Designing a minibinder against Immunity protein 8

A phenylalanine projects from a helical stretch of Immunity protein 8, from Paenibacillus, at a site it shares with tyrosines and charged residues. That protein is the target here, and the binder is an 83-residue helical miniprotein.

Target sequence: MSISSFIVFECKNSPSACNLLNSIRTLCTKVNMFFDSDDEKYDIEGELKYTRIYISDKPFKEDYVRTISFSVHDEPYDFQIVTFDWDNMKNEYFKAIVSDDFDGNEDLLFQFLFALLHEYSDAKVWMEEDWFYTFPDLERIKDSYNNSWCYIDPINI

Starting binder: MKYADMTDDEIIEDLVDEFAEVQKEREYKLPFGPADLRRILKYAMEKVRKANGWGPGENQQALAEEVAEEMLAILDQVNADLP

The two are predicted to dock like this:
């Protein structure tokens, strides 16, 4: 069973899927990452509720392109909202962006998440453990980068 | 009694496979991938346990059956919200 990487936002600060999609497209251009998206689903009012995005460090038309895909969600259904027993603040978080295909590409994942949290500094990365990675955590990880970064409690980095 | 001797993880993985097919059969407008299905199923399992007052490892067959019902209700609600 693979583990998932979640990008979570406090529910009160959660951006729309449309804003996330547009921001991700723009930031990938700025940091020379390759971006694609598909499988857009809209609600009755025409608002984006779901899409799938793909990132890579090579053009997708090439051979042996390593790719990480994410689902991007808008509407906070109860199953997309979580509180954590280990979080003293007991904030409600929305699981806006999810990937489970990053194994072996933890460096590519890091590049993307660093750029994303730079733009969304209130977002946190959750790897199904009893901790978050914040943008300051990612800054420390970048200074002494190791491919095992997402499997280690950031307090120990 | 398929689930009676299964762990939570075994139940979840079996239901992920089942709901991948259910989504196709029902032609849902937003079919979730395995990671999303697993996430929703874990949520449903916690909800069902709390509603029944079950502890860890208790009533695994009934748990799985009620989780499947809750999962279907969740997916139907999501689908109904889409055009």
């Amino acid at each position: 069973m693979s583990i998932s990487s979640f990008i979570v936002f406090e529910c009160k600060n959660s951006p729309s899927a449309c804003n996330l999609l547009n921001s991700i497209r723009t930031l990938c251009t700025k940091v020379n990452m390759f971006f694609d998206s598909d499988d857009e689903k809209y609600d009755i009012e025409g608002e984006l509720k779901y899409t799938r995005i793909y990132i890579s460090d090579k053009p997708f038309k090439e051979d042996y392109v390593r790719t990480i895909s994410f689902s991007v969600h808008d509407e906070p259904y109860d199953f997309q909202i979580v509180t954590f027993d280990w979080d003293n603040m007991k904030n409600e978080y929305f699981k806006a962006i999810v990937s489970d295909d990053f194994d072996g590409n933890e460096d590519l994942l890091f590049q993307f998440l660093f750029a994303l949290l730079h733009e969304y500094s209130d977002a946190k990365v959750w790897m199904e453990e009893d901790w978050f990675y914040t943008f300051p955590d990612l800054e420390r990880i970048k200074d002494s980068y190791n491919n095992s970064w997402c499997y280690i409690d950031p307090i120990n980095i | 009694m398929k689930y009676a001797d299964m762990t939570d993880d075994e139940i979840i993985e079996d239901l992920v496979d089942e709901f991948a097919e259910v989504q196709k059969e029902r032609e849902y407008k937003l079919p979730f991938g395995p990671a999303d299905l697993r996430r929703i199923l874990k949520y449903a399992m916690e909800k069902v346990r709390k509603a029944n007052g079950w502890g860890p490892g208790e009533n695994q067959q009934a748990l799985a059956e009620e989780v499947a019902e809750e999962m279907l209700a969740i997916l139907d609600q999501v689908n109904a919200d889409l055009p």

All structures and outcomes are computed rather than measured, with each effect judged by comparing predicted interfaces. Mutations are always in the binder, and each mutant is built from and compared with the working design, the best one so far.

1. Q: What does P83->V do at the binder's C-terminus? A: It brings a predicted gain. Proline rests against target Y42 and D43. Valine keeps those contacts, reaches target I44 and forms a backbone-to-backbone hydrogen bond with Y42. Unlike proline, valine has a backbone NH and extends readily, which probably helps it pair with this target loop. The mutation is kept.

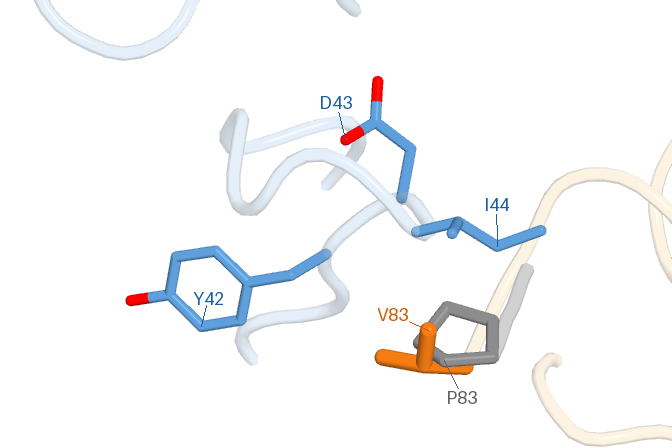
P83->V beside target Y42, D43 and I44, with the old side chain gray, the new one orange and target residues blue. Throughout, dashed lines are the polar contacts of just the one model drawn; the text goes by what most predictions agree on, which may be fewer bonds.

2. Q: How do Y43->S, V78->S and V83->F fare together? A: Predicted affinity is far lower. The mutant cannot be placed reliably, so its contacts are unknown. Small, polar serines plausibly fail to cover target F79 as binder Y43 and V78 do, but the bulkier terminus may also contribute. None is retained.

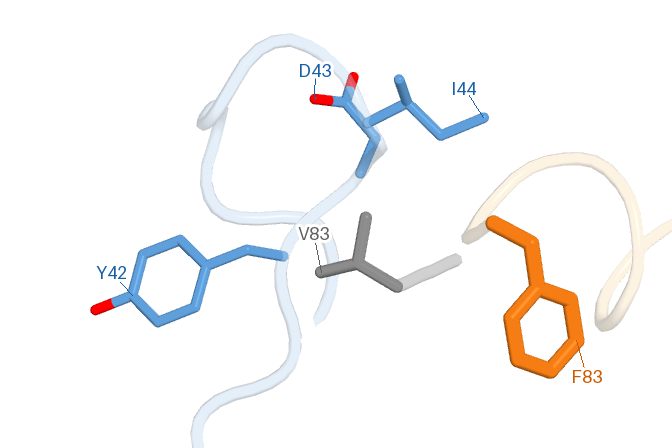
V83->F, laid onto the earlier design's pose, near target Y42, D43 and I44.

3. Q: What follows from L30->E, in the loop before helix 2? A: Computed binding goes down. Leucine lies against target K41 and Y50, whereas glutamate only grazes K41. Hydrophobic contact with the ring seems worth more than a negative charge near the lysine, and leucine stays.

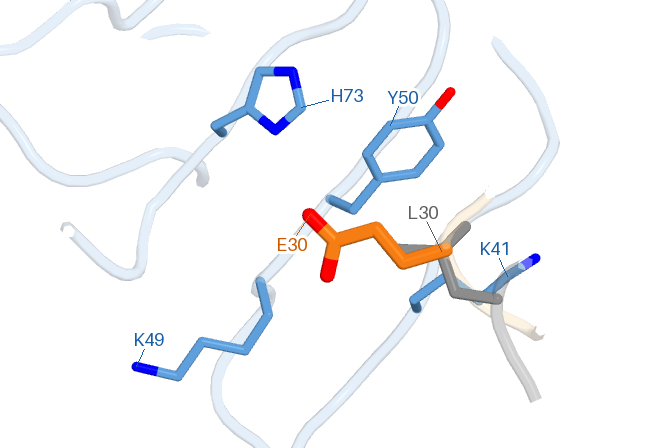
L30->E with target K41, K49, Y50 and H73.

4. Q: What is the effect of L30->I, R39->N and Q77->E? A: The mutant is predicted to bind more tightly. Isoleucine preserves the contacts with target K41 and Y50. On helix 2, residue 39 stays against target F6 and trades a salt bridge with target D100 for a hydrogen bond to target K95, which may prefer a neutral neighbor. On helix 3, E77 settles against target Y77, which glutamine hardly reaches. Binder F32 also meets target Y50, and binder D36 gains hydrogen bonds to target S71 and H73. No single mutation can take the credit, and all three carry forward.

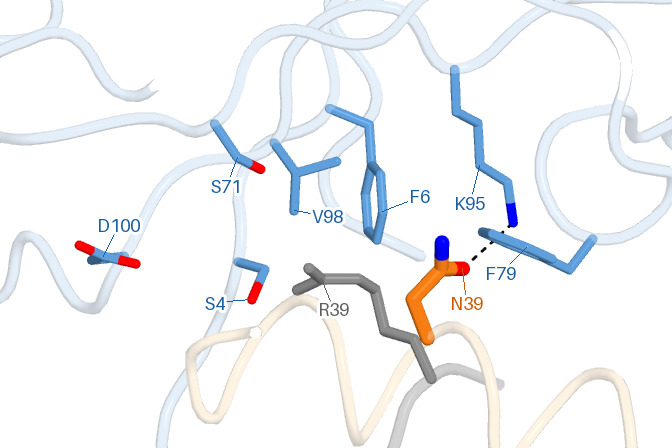
R39->N among target residues including F6, K95 and D100.

5. Q: What happens when N39->Y accompanies the reversions E77->Q and V83->P? A: The result is a predicted loss. Tyrosine reaches target W126 and hydrogen-bonds to target E128, but the bond to target K95 disappears, as does the salt bridge from binder K42 to E128. The reversions loosen contact with target Y77 and remove the backbone bond to target Y42. Any of these could matter, and the set is dropped.

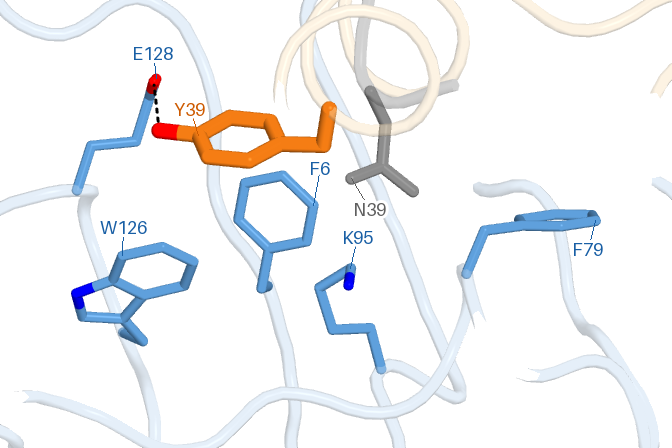
N39->Y near target F6, K95, W126 and E128.

6. Q: How does I30->N compare? A: It is computed to be strongly unfavorable. Asparagine still touches target K41 but leaves target Y50, and binder K29 loses its backbone hydrogen bond to K41. A new bond from binder D36 to Y50 does not appear to compensate. As with glutamate, a polar group seems a poor substitute for hydrocarbon here, so isoleucine remains.

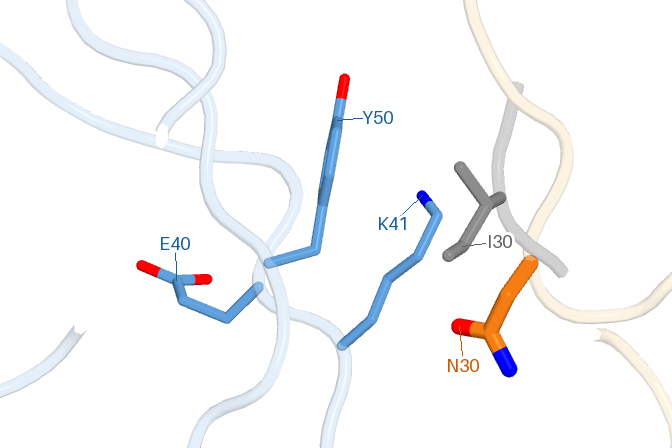
I30->N beside target E40, K41 and Y50.

7. Q: What does N39->I do by itself? A: Predicted affinity is lower. Isoleucine touches target F6 and K95, but its side chain cannot hydrogen-bond to the lysine. Nearby loop contacts rearrange, and binder D36 loses its bond to target S71. This suggests that position 39 benefits from a compact acceptor for K95, and asparagine is retained.

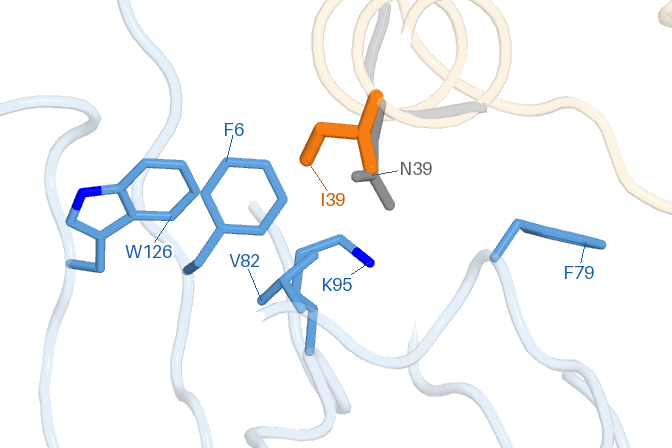
N39->I, with the old binder laid onto the new pose, near target F6, F79 and K95.

8. Q: What comes of K29->W, Y43->K and V78->Y? A: Computed binding is about the same. Tryptophan loses the backbone bond to target K41. Lysine gives up contact with target F79 and forms a salt bridge with target D78, while the new tyrosine covers target Y77 and F79 and hydrogen-bonds to Y77 and D78. The binder shifts, and its D36 loses the bonds to target S71 and H73. Gains and losses may cancel, and the working design stands.

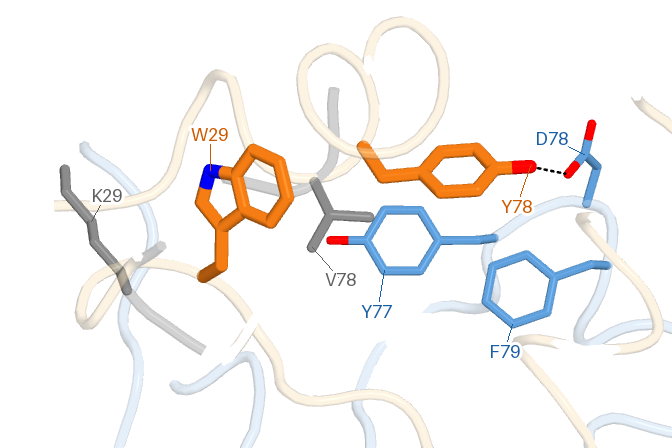
V78->Y and K29->W, shown with target Y77, D78 and F79.

9. Q: How does the loop mutation P31->N fare? A: It is computed to be favorable. Proline only skims target D39, K41 and Y50, and asparagine merely brushes Y50, while binder E13 gains contact with target M1. These contacts do not clearly explain the result, though removing proline may let the loop relax. N31 joins the working design.

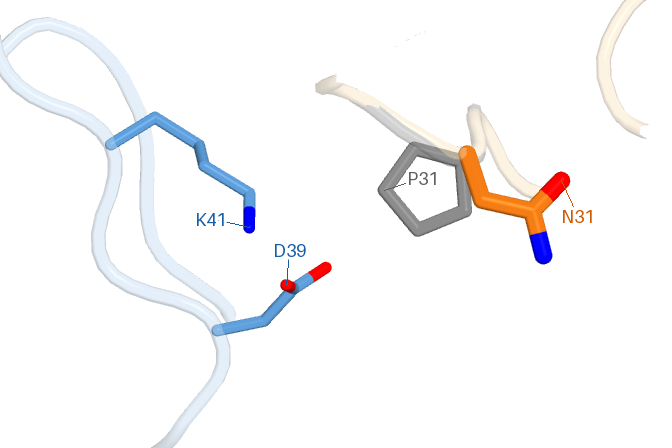
P31->N near target D39 and K41.

10. Q: What do E13->M, F32->R and K42->F do together? A: Predicted affinity is essentially unchanged. Residues 13 and 42 let go of target M1 and E128, respectively, and residue 32 exchanges contact with target Y50 for a salt bridge to target E75. Binder R38 takes over the pairing with E128, possibly cushioning the removal of K42. The mutations are not adopted.

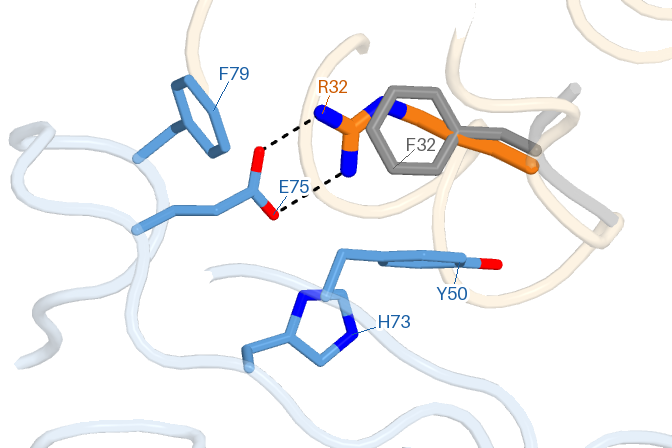
F32->R with target Y50, H73, E75 and F79.

11. Q: What about I30->L, D36->Y and Y43->M? A: They give a large predicted loss. Tyrosine spreads across target H73, F79, K95 and V98 and bonds to the K95 backbone, but sacrifices aspartate's hydrogen bonds to target S71 and H73. Leucine loses target K41, methionine loses target D78, and binder K42 parts from target E128. Bulk in a polar pocket is a plausible cause, though not an isolated one. The mutant is discarded.

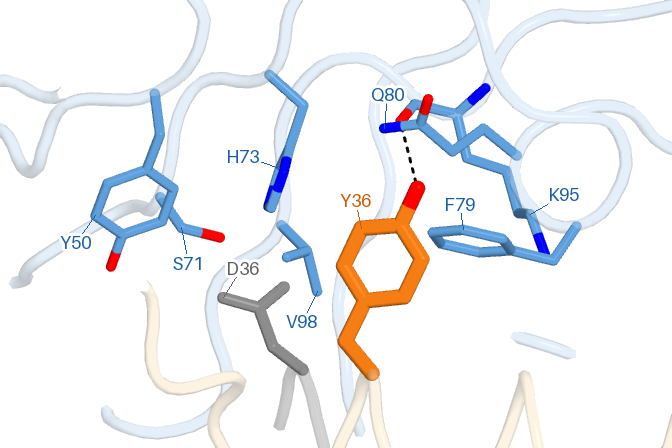
D36->Y among target residues including S71, H73, K95 and V98.

12. Q: What does V83->L change? A: Computed binding holds roughly level. Leucine keeps the backbone bond to target Y42 and touches target D43 and I44, but no longer nestles against Y42. Binder D81 gains a backbone bond with I44. Main-chain pairing may matter more here than which aliphatic side chain is present. Valine stays.

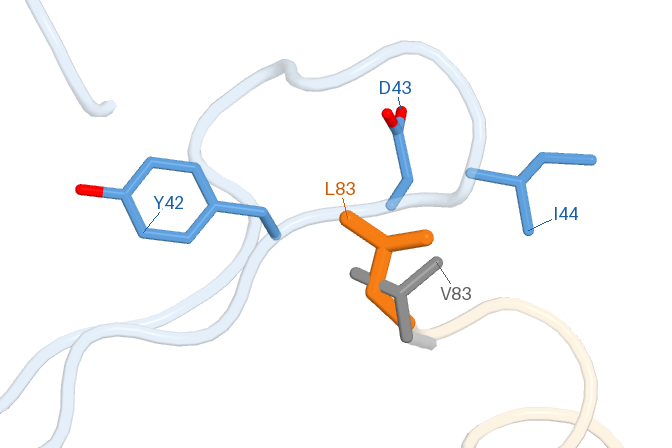
V83->L beside target Y42, D43 and I44.

13. Q: How does R38->M, on helix 2, compare? A: The predicted effect is neutral. Both side chains lean on target M1, so arginine's charge appears dispensable in this setting. The working design is unchanged.

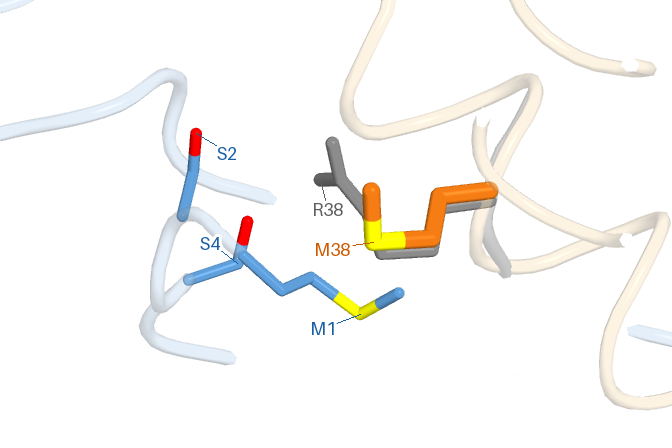
R38->M near target M1, S2 and S4.

14. Q: What results from D36->E, N79->D and V83->P? A: The mutant is predicted to bind much more weakly. Glutamate keeps the bonds to target S71 and H73 and adds links to target Y50 and R52, but its longer reach puts negative charge near target D100. Proline again removes the backbone bond to target Y42, while binder residue 79 makes no lasting contact in either form. Repulsion and the lost pairing may outweigh the added contacts, and none of the three is kept.

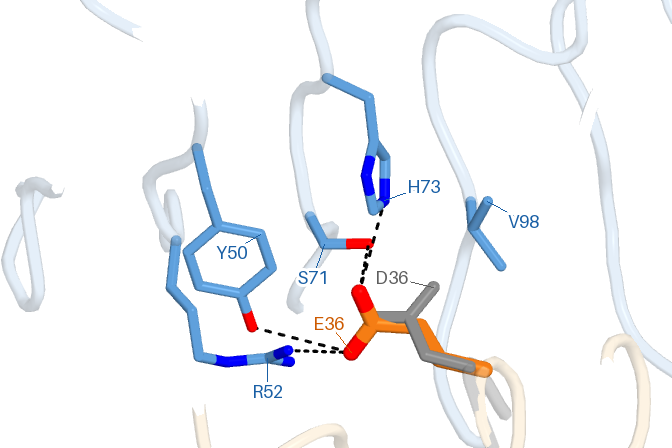
D36->E with target Y50, R52, S71, H73 and V98.

15. Q: What is the effect of R38->H? A: Predicted affinity barely moves. Histidine has no stable partner, and both it and binder E13 are out of contact with target M1. That edge of the site seems to contribute little, and arginine remains.

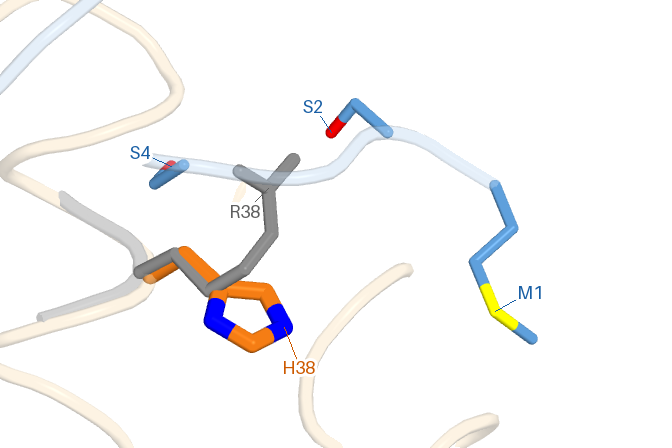
R38->H beside target M1, S2 and S4.

16. Q: How do G33->S, Q60->R and N79->D fare? A: Computed binding goes up. Where glycine has no steady partner, serine offers a hydroxyl and hydrogen-bonds to target D100, and binder D36 gains a salt bridge with target R52. Binder residues 60 and 79, on helix 3, make no persistent target contact before or after. Serine is thus the likeliest contributor, although it is not tested alone. All three carry forward.

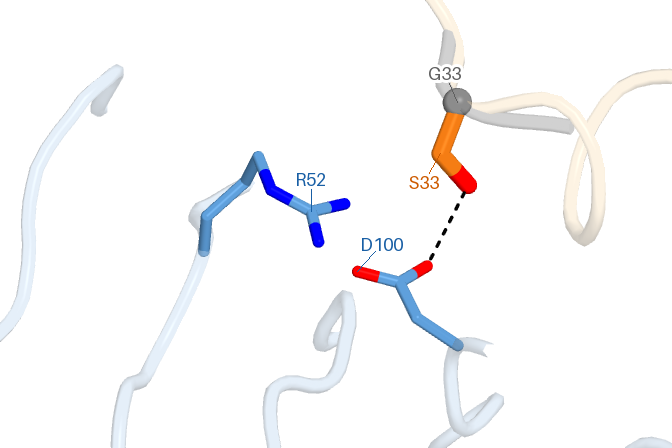
G33->S with target R52 and D100.

17. Q: What follows from Y43->F? A: There is no clear predicted change. Either ring sits against target D78 and F79, suggesting that the hydroxyl adds little. Tyrosine stays.

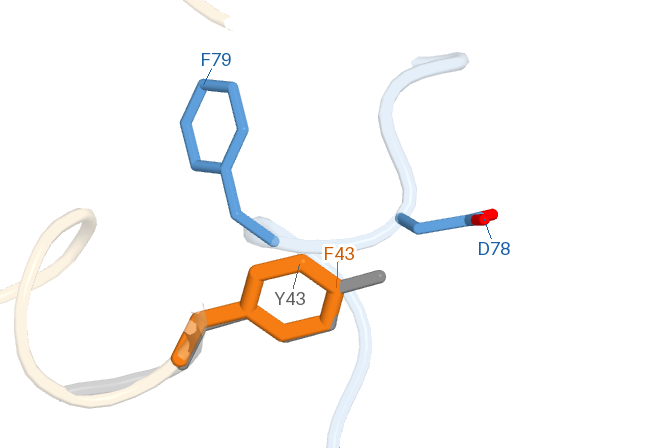
Y43->F beside target D78 and F79.

18. Q: What does D36->Q do? A: It causes a large predicted loss. Glutamine still bonds to target S71 and H73 and touches target V98, but loses the hydrogen bond to target Y50 and the salt bridge with target R52. Binder F32, N39 and K42 also lose their links to target Y50, K95 and E128, respectively. Read alongside the tyrosine and glutamate mutants, this suggests that the pocket needs both short reach and negative charge. Aspartate is retained.

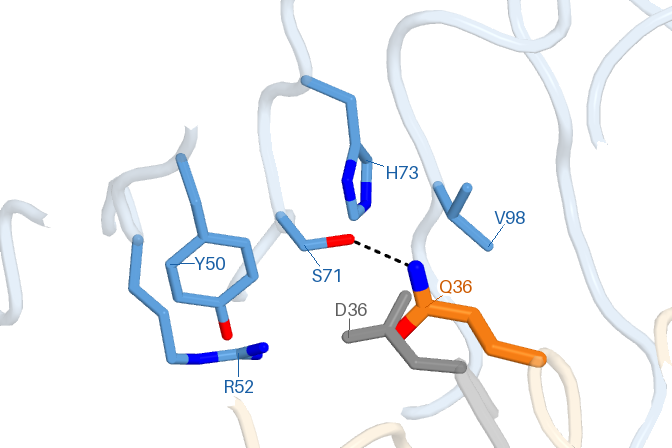
D36->Q among target Y50, R52, S71, H73 and V98.

The best design overall is mutant 16, predicted to bind far more tightly than the starting binder. It carries L30->I, P31->N, G33->S, R39->N, Q60->R, Q77->E, N79->D and P83->V.

Final binder: MKYADMTDDEIIEDLVDEFAEVQKEREYKINFSPADLRNILKYAMEKVRKANGWGPGENRQALAEEVAEEMLAILDEVDADLV

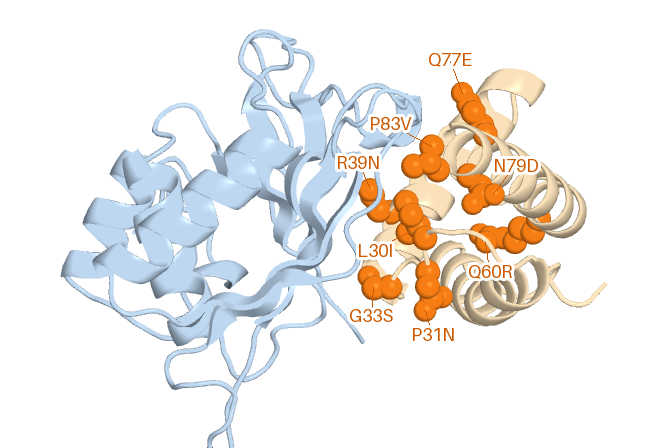
The whole final complex, with the target pale blue, the binder pale orange and side chains that differ from the start as orange spheres.

Against this target, the predictions favor a closely fitted polar center with hydrophobic support. The clearest preferences are aspartate at binder position 36, facing target Y50, R52, S71 and H73, and isoleucine or leucine at 30, against target K41 and Y50. They also favor asparagine at 39 to bond with target K95, asparagine over proline at 31, and valine or leucine at 83 for backbone pairing with target Y42.

Less directly, they support a small hydrogen-bond donor at binder position 33 for target D100, and nonpolar cover for target F79, supplied here by binder I40, I74, V78 and an aromatic ring at 43. Binder position 38 appears tolerant. The choices to avoid are polar side chains at 30, longer or uncharged ones at 36, hydrophobic ones at 39, proline at 83 and, more tentatively, shrinking 43 and 78 together.